Target: the Thoeris protein ThsB TIR-like domain-containing protein from Sphingomonas.

Target sequence: MARRVFFSFHFTRDAWRVSQVRNAWMLPGNRDSNTIVDHASWEEIMRNGPQAIQNWIDTQMNGSSVVAVLIGRDTHMRPWVEYEIRKAHREGRGILGVHLAGMKDSNGTVDPAGADPIAKLALTDRFGTRVTYPTYSWLQGDGRKNFSSWVEAAAQRAGR

Starting minibinder sequence: MTKEEKRKEKLEKLIDIHRQVWDKLPEEDRLEVHNVLEAYELDVALGRDPKKSLKKVLKLIRDVLEKEFKGKKIYKKLMKQLEEIIK

Computed backbone of the complex, before any changes:
Amino acid sequence: MARRVFFSFHFTRDAWRVSQVRNAWMLPGNRDSNTIVDHASWEEIMRNGPQAIQNWIDTQMNGSSVVAVLIGRDTHMRPWVEYEIRKAHREGRGILGVHLAGMKDSNGTVDPAGADPIAKLALTDRFGTRVTYPTYSWLQGDGRKNFSSWVEAAAQRAGR
Amino acid sequence: MTKEEKRKEKLEKLIDIHRQVWDKLPEEDRLEVHNVLEAYELDVALGRDPKKSLKKVLKLIRDVLEKEFKGKKIYKKLMKQLEEIIK
């Protein structure tokens, strides 16, 4: 079966950078992910309220063994990223973070680094012990070459 | 500056205010500010007249700053930033 990654990100700010990461993930074939909807489609989902947003996320995450949090400037402030991380953690999916710092958007603009939304949640296991997840840099870590190995490591850690 | 460029500039300034206060907001306020701000951001991204959504986000941010920050050191700075957006 194809490895399915759920990309968690700040849609409005980072969609173009994220599409470059997703395209690199999908390029070799036999790989799957959630899609990046356009702004009009996202507005329609938002208009139906918080429960509809959660239902949409749950559907998009179905079948994903790994959640990759793609971290831009403002990703930690998006409440749906927090929901996605908490759901993945609770459900025992692989989790990793990837900083998008240094990547250009479609206008050539580079953002400052953002806070790590995974670390900010201070996640714990069922025994109350703190759990941490690895975070990588797309540019400094050569994400185009190495992202697939980061995904497989996260899946293996989660028994997926 | 074009109307579109002015709208994008206002959006970035509003996001910057939210970023400065985010860690200090109750979670209910974080969600509400996010939702109202994203509505303005979507109007800008879709090329729609943002008059109504901008009015809503300006009112909400003012109300949140007054509720949560009045009497704190950064309140006057934050209110000045907000007023510069309103003109």

All structures and outcomes were computed rather than measured, with each effect derived by comparing predicted interfaces.

## Trial 1: positions 23 and 38

Asp23Met with Glu38Trp produced a large predicted impairment of binding. In the starting binder, Glu38 on helix 2 hydrogen-bonded to target Thr12 and Trp42 and formed a salt bridge with Arg78, while Asp23 on helix 1 only grazed target Lys120. The variant could not be placed reliably, plausibly because a bulky, uncharged indole could not replace the carboxylate's interactions.

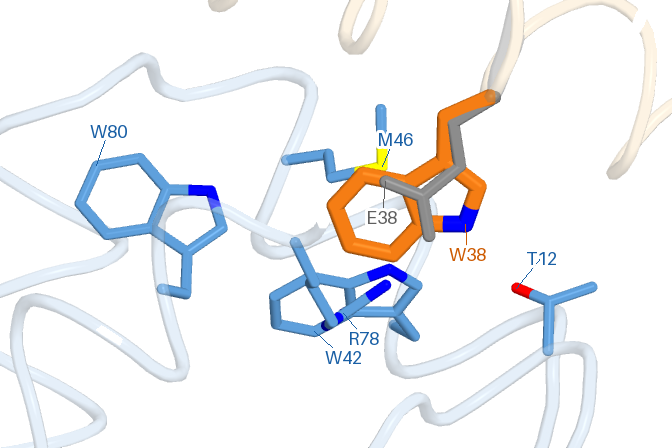
Glu38Trp overlaid on the earlier pose, with the old side chain gray, the new one orange, and target Thr12, Trp42, Met46, Arg78 and Trp80 blue. Here and below, any dashes link polar atoms that lie close in one sampled model; the text counts only contacts that most of the models share.

## Trial 2: positions 34 and 41

As a result of His34Met and Glu41Arg, predicted affinity decreased sharply. On helix 2, His34 had rested against target Arg78 and Pro79, and Glu41 against target Thr12. No dependable complex emerged. The charge reversal near target Arg13 may have been repulsive, although loss of the histidine ring could also have contributed.

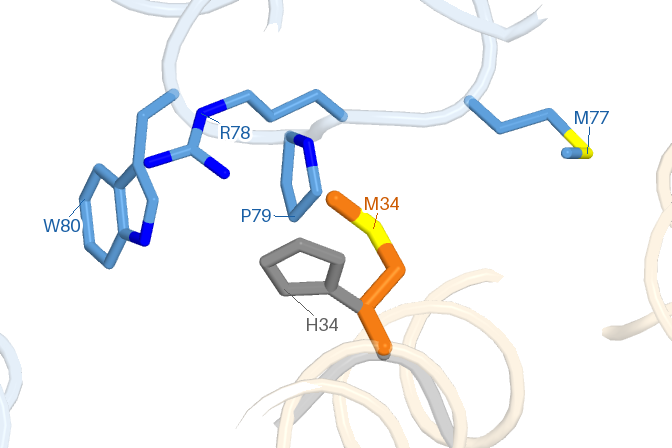
His34Met overlaid on the earlier pose, with target Met77, Arg78, Pro79 and Trp80.

## Trial 3: positions 22 and 23

The Trp22Leu, Asp23Thr variant was predicted to engage the target far less strongly than the starting design did. Trp22 on helix 1 had lain against target His76, Met77 and Lys120, whereas binder Asp23 made little contact. The new arrangement was uncertain, but leucine probably covered less of this patch than the broad indole.

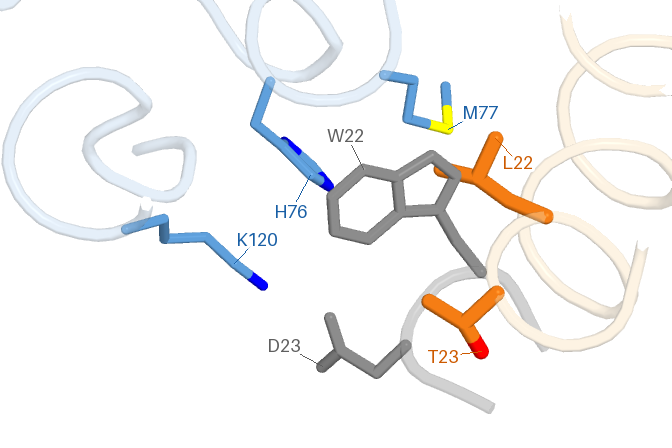
Trp22Leu and Asp23Thr beside target His76, Met77 and Lys120.

## Trial 4: positions 22 and 38

For modelled binding, Trp22Met with Glu38Arg was strongly detrimental, and the binder's placement was unresolved. Methionine lacked the flat ring that had met target His76 and Met77. Arginine put a positive charge where Glu38 had paired with target Arg78, so either mutation could have been responsible.

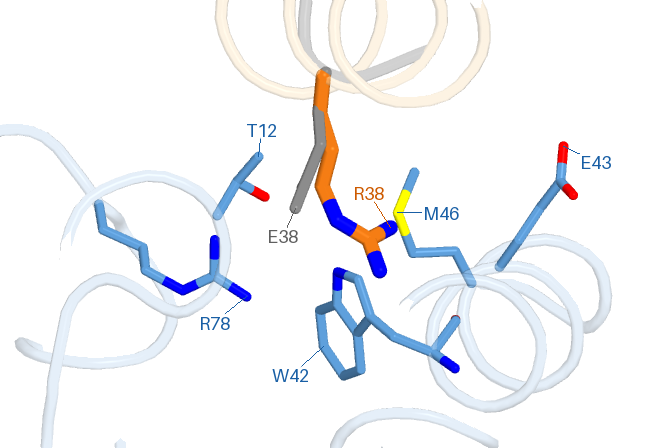
Glu38Arg overlaid on the earlier pose, with target Thr12, Trp42, Glu43, Met46 and Arg78.

## Trial 5: positions 34 and 38

The computed effect of His34Ile with Glu38Asp was highly unfavorable for binding. No reliable pose resulted. Aspartate kept the charge but was one methylene shorter, and may have failed to reach target Thr12, Trp42 and Arg78. Branched isoleucine may also have fitted target Pro79 less well than histidine had.

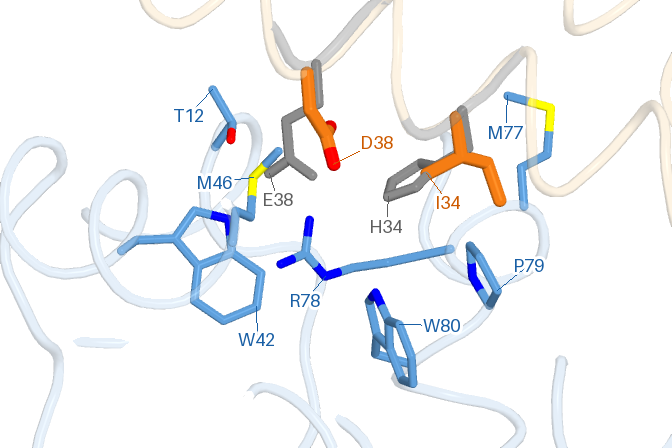
Glu38Asp and His34Ile overlaid on the earlier pose, with target Thr12, Trp42, Met46, Met77, Arg78, Pro79 and Trp80.

## Trial 6: positions 18 and 41

His18Tyr with Glu41Lys caused a severe predicted impairment and left the binding geometry uncertain. His18 on helix 1 had only brushed target Met77, and Glu41 had contacted target Thr12. As in trial 2, a positive charge near target Arg13 was a possible cause, though the larger tyrosine could not be excluded.

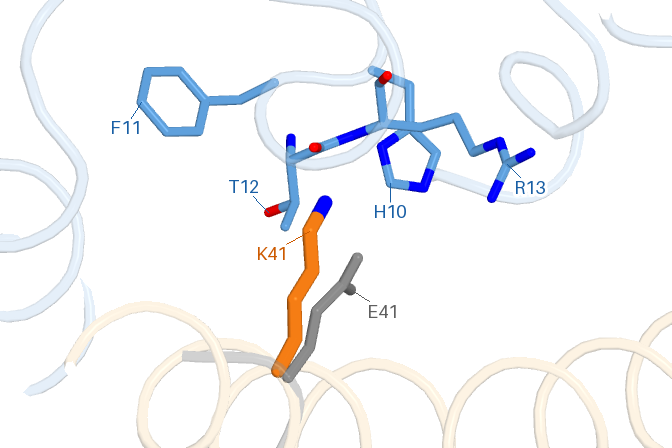
Glu41Lys overlaid on the earlier pose, with target His10, Phe11, Thr12 and Arg13.

## Trial 7: positions 31 and 35

With Leu31Phe and Asn35Met, both on helix 2, predicted affinity increased. Leu31 had contacted target Pro79, whereas phenylalanine also reached Pro50 and Trp80. Met35 packed against target Met46, which asparagine had scarcely touched. More nonpolar contact with this hydrophobic patch probably explained the gain, although neither mutation was isolated. Both were carried forward.

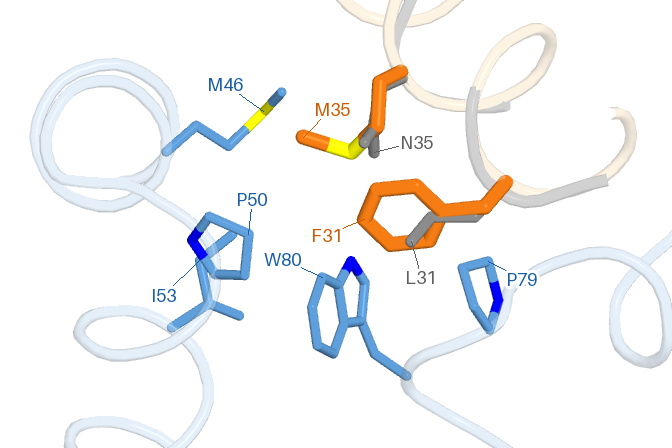
Leu31Phe and Asn35Met with target Met46, Pro50, Ile53, Pro79 and Trp80.

## Trial 8: positions 8 and 15

The Lys8Asn, Ile15Arg variant was predicted to engage the target far more strongly than the best design so far, and both helix 1 mutations were kept. Position 8 had no stable target contact before or after. Ile15 had skimmed target Arg73, Asp74 and Met77, whereas Arg15 hydrogen-bonded to target Thr12 and lay against Arg13 despite their like charges.

A long polar side chain may have suited this loop better. The gain came even though binder Glu38 and Leu42 lost packing against target Trp42 and Met46, respectively.

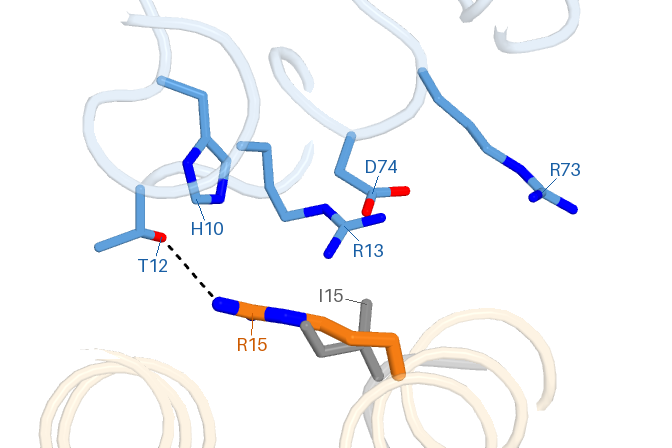
Ile15Arg with target His10, Thr12, Arg13, Arg73 and Asp74.

## Trial 9: positions 38 and 45

For predicted binding, Glu38Leu with Ala45Thr was highly detrimental, and no trustworthy complex was obtained. Leucine could not supply the hydrogen bonds that Glu38 had made to target Thr12 and Trp42, a likely cost. Farther along helix 2, threonine added a polar group where Ala45 had met target His39.

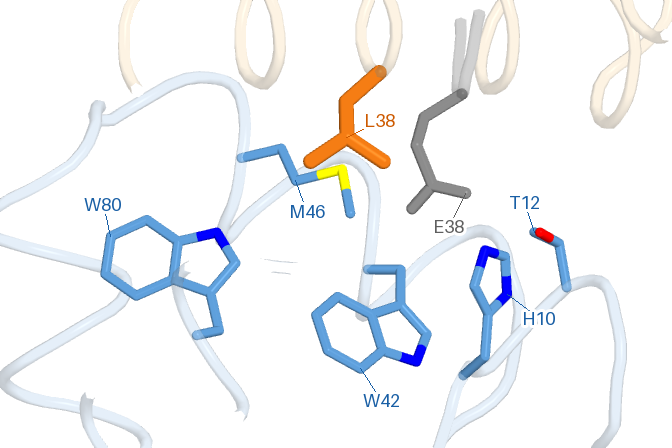
Glu38Leu with target His10, Thr12, Trp42, Met46 and Trp80.

## Trial 10: positions 38 and 43

The modelled effect of Glu38Ala with Asp43Ala was strongly unfavorable for binding. Asp43 on helix 2 had sat near target Glu43, so removing its charge might have eased repulsion. Any such relief was apparently outweighed by losing the hydrogen bonds and packing of binder Glu38. The variant had no well-defined pose.

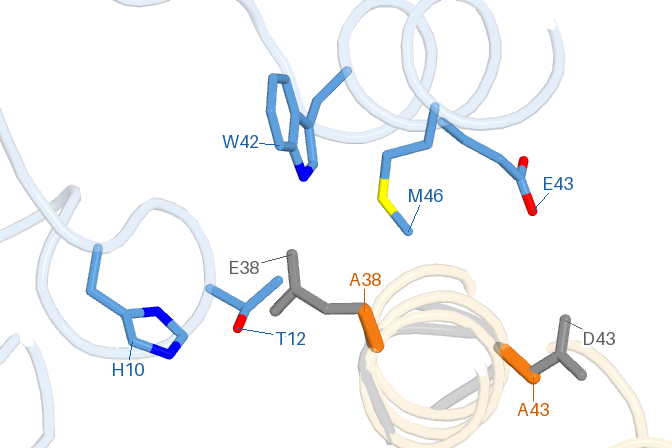
Glu38Ala and Asp43Ala overlaid on the earlier pose, with target His10, Thr12, Trp42, Glu43 and Met46.

## Trial 11: positions 31 and 45

Phe31Leu with Ala45Ile gave a predicted improvement, and both were carried forward. The restored Leu31 gave up target Pro50 but kept Pro79 and Trp80. Ile45 retained alanine's contact with target His39 and added Thr12.

Binder Glu38 and Leu42 regained their packing against target Trp42 and Met46, respectively, although Glu38 lost its hydrogen bond to target Thr12. Together, the mutations may have seated helix 2 better.

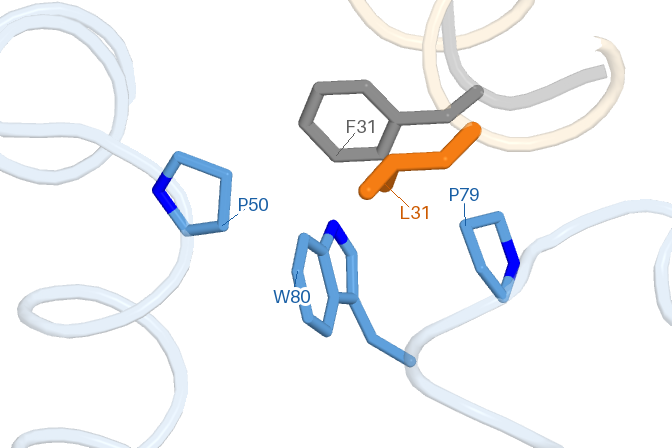
Phe31Leu with target Pro50, Pro79 and Trp80.

## Trial 12: positions 15 and 31

As a result of Arg15Gly and Leu31Phe, computed affinity fell far below that of the best design so far. Phe31 again reached target Pro50, but Gly15 lost arginine's contact with target Arg13, and binder Ile45 no longer met target Thr12. Binder Glu12 gained a salt bridge to target Arg73. Because Phe31 had been part of a gain in trial 7, glycine, which also tends to destabilize helices, was the likelier cause.

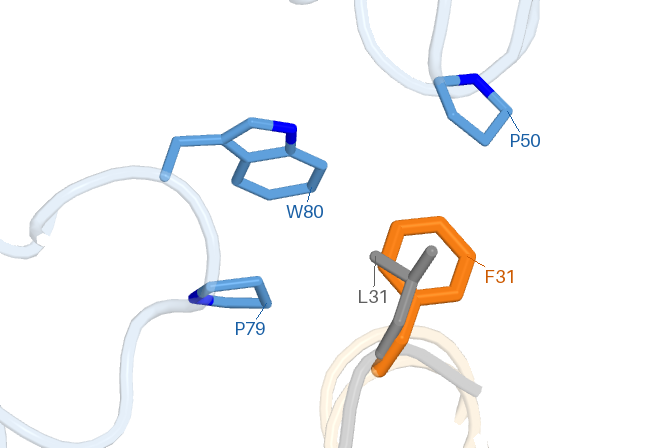
Leu31Phe with target Pro50, Pro79 and Trp80.

## Trial 13: positions 15 and 38

The Arg15Trp, Glu38Leu variant was expected to bind far less strongly than the best design so far. Arg15 had lain against target Arg13, while Glu38 had hydrogen-bonded to target Trp42 and paired with Arg78. Hydrophobic replacements probably suited these polar partners poorly, but the model was too uncertain to establish new contacts.

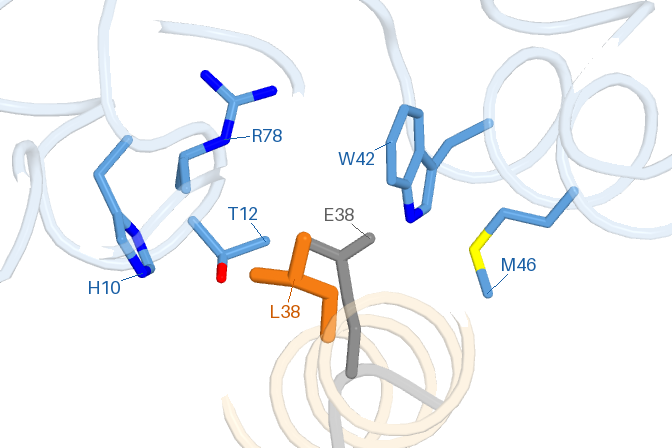
Glu38Leu with target His10, Thr12, Trp42, Met46 and Arg78.

## Trial 14: positions 15 and 22

For computed binding, Arg15Trp with Trp22Arg was severely detrimental. Trp15 contacted target Met77 instead of Arg13. Arg22 kept contact with target Met77, hydrogen-bonded to its backbone and formed a salt bridge with Glu82. However, it gave up the packing against target His76 and Lys120 and brought a like charge near that lysine. The new polar bonds apparently did not make up for the packing lost at the two positions.

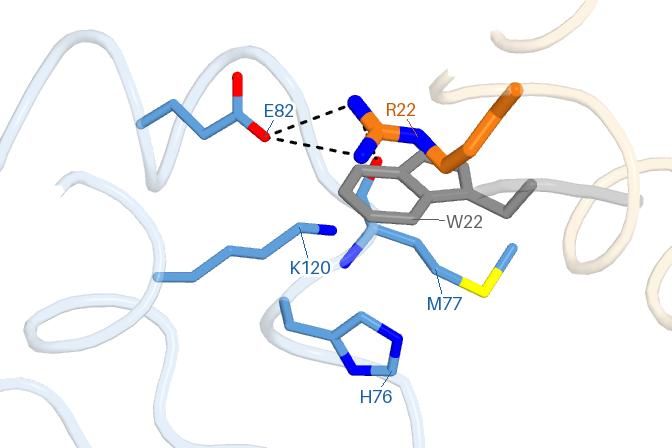
Trp22Arg with target His76, Met77, Glu82 and Lys120.

## Trial 15: positions 15 and 23

The predicted effect of Arg15Pro with Asp23Leu was very unfavorable for binding. Pro15 lost the contact with target Arg13 and only grazed Arg73, and it may have distorted helix 1 because proline lacks a backbone amide hydrogen. Leu23 made no lasting target contact, whereas Asp23 had by this stage formed a salt bridge with target Lys120.

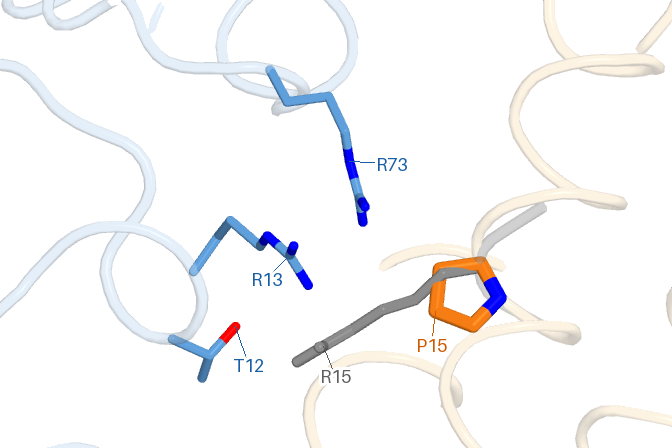
Arg15Pro with target Thr12, Arg13 and Arg73.

## Trial 16: positions 18 and 38

His18Leu with Glu38Lys led to a large impairment of modelled binding. Leu18 hardly reached target Met77, against which His18 had come to rest. Lys38 hydrogen-bonded to target Thr12 but lost glutamate's bonds to Trp42 and Arg78. Binder Trp22 also lost contact with target His76 and Lys120, suggesting that the disturbance spread across the interface.

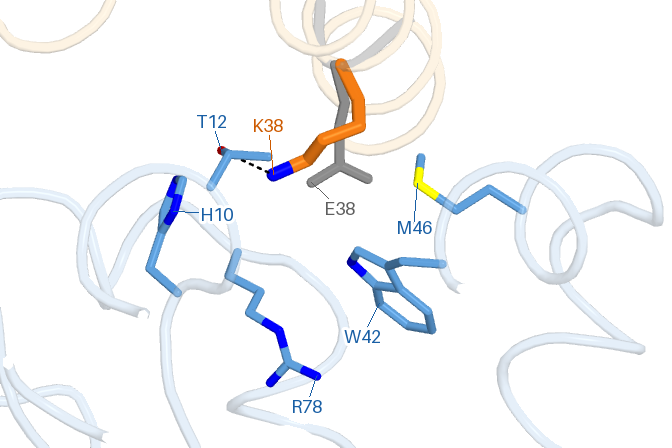
Glu38Lys with target His10, Thr12, Trp42, Met46 and Arg78.

## Trial 17: positions 19 and 35

With Arg19Ile and Met35Val, predicted affinity dropped steeply, and the binder could not be positioned with confidence. Arg19 on helix 1 had formed a salt bridge with target Asp74 and contacted Arg73 and Met77. Binder Met35 had nestled against target Met46, Ile53 and Trp80. The shorter, branched replacements probably lacked the necessary reach, and isoleucine could not form the salt bridge.

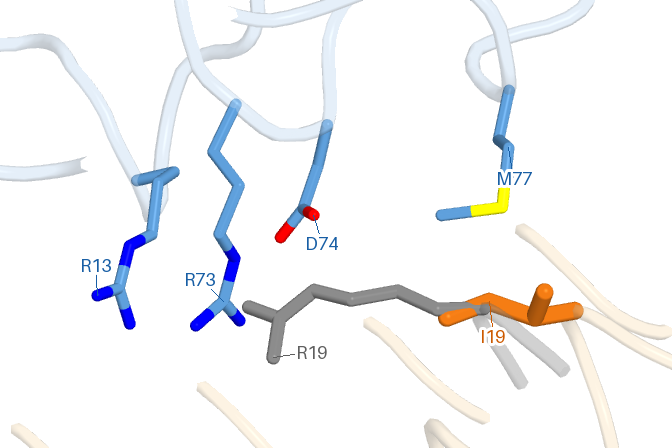
Arg19Ile with target Arg13, Arg73, Asp74 and Met77.

## Trial 18: positions 35 and 41

The Met35Val, Glu41Tyr variant was predicted to engage the target far less strongly than the best design so far. Glu41 had by then formed a hydrogen bond with target Thr12 and a salt bridge with Arg13. Tyrosine removed that charge, and valine may have underfilled the hydrophobic patch around target Met46. No reliable structure was available to support either explanation.

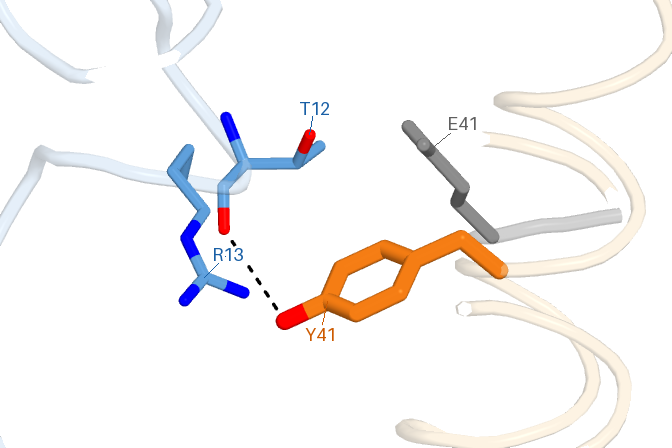
Glu41Tyr with target Thr12 and Arg13.

## Overall design and predicted preferences

The trial 11 design was the best overall, with far better predicted binding than the start. It carried Lys8Asn, Ile15Arg, Asn35Met and Ala45Ile.

Final sequence: MTKEEKRNEKLEKLRDIHRQVWDKLPEEDRLEVHMVLEAYELDVILGRDPKKSLKKVLKLIRDVLEKEFKGKKIYKKLMKQLEEIIK

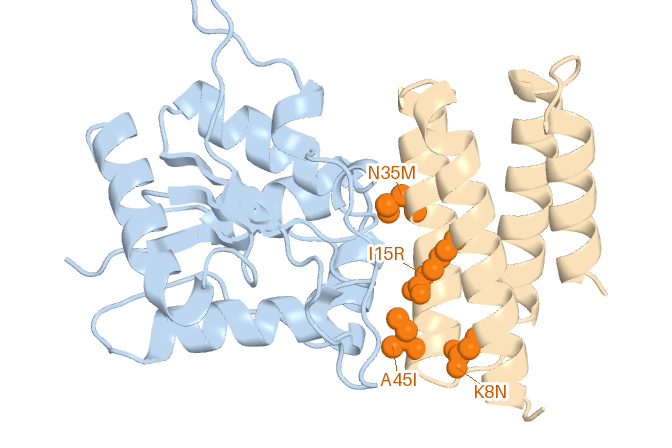
The final complex, with the target pale blue, the binder pale orange and side chains that differ from the start as orange spheres.

Because mutations came in pairs, preferences at single positions remained inferences. On binder helix 1, the predictions favored arginine at 15 against target Arg13, arginine at 19 paired with target Asp74, and a broad aromatic at 22 over target His76, Met77 and Lys120. Binder His18 and Asp23 added contacts to the same patch, while Asn8 had no evident interface role.

On helix 2, the most consistent preference was for glutamate at 38, bonded to target Trp42 and Arg78, since every variant replacing it fared far worse. The predictions also favored glutamate at 41 facing target Thr12 and Arg13, and histidine at 34 against target Arg78 and Pro79. Nonpolar side chains flanked this polar center: leucine at 31 on target Pro79 and Trp80, a long methionine at 35 among target Met46, Ile53 and Trp80, and isoleucine at 45 with the unvaried Leu42 on target Thr12 and His39.

The predictions argued against shortening, neutralizing or reversing the acid at binder position 38, placing a positive charge at 41, and replacing the rings at 22 and 34. They also disfavored short, branched residues at 19 and 35, and glycine, proline or tryptophan at 15.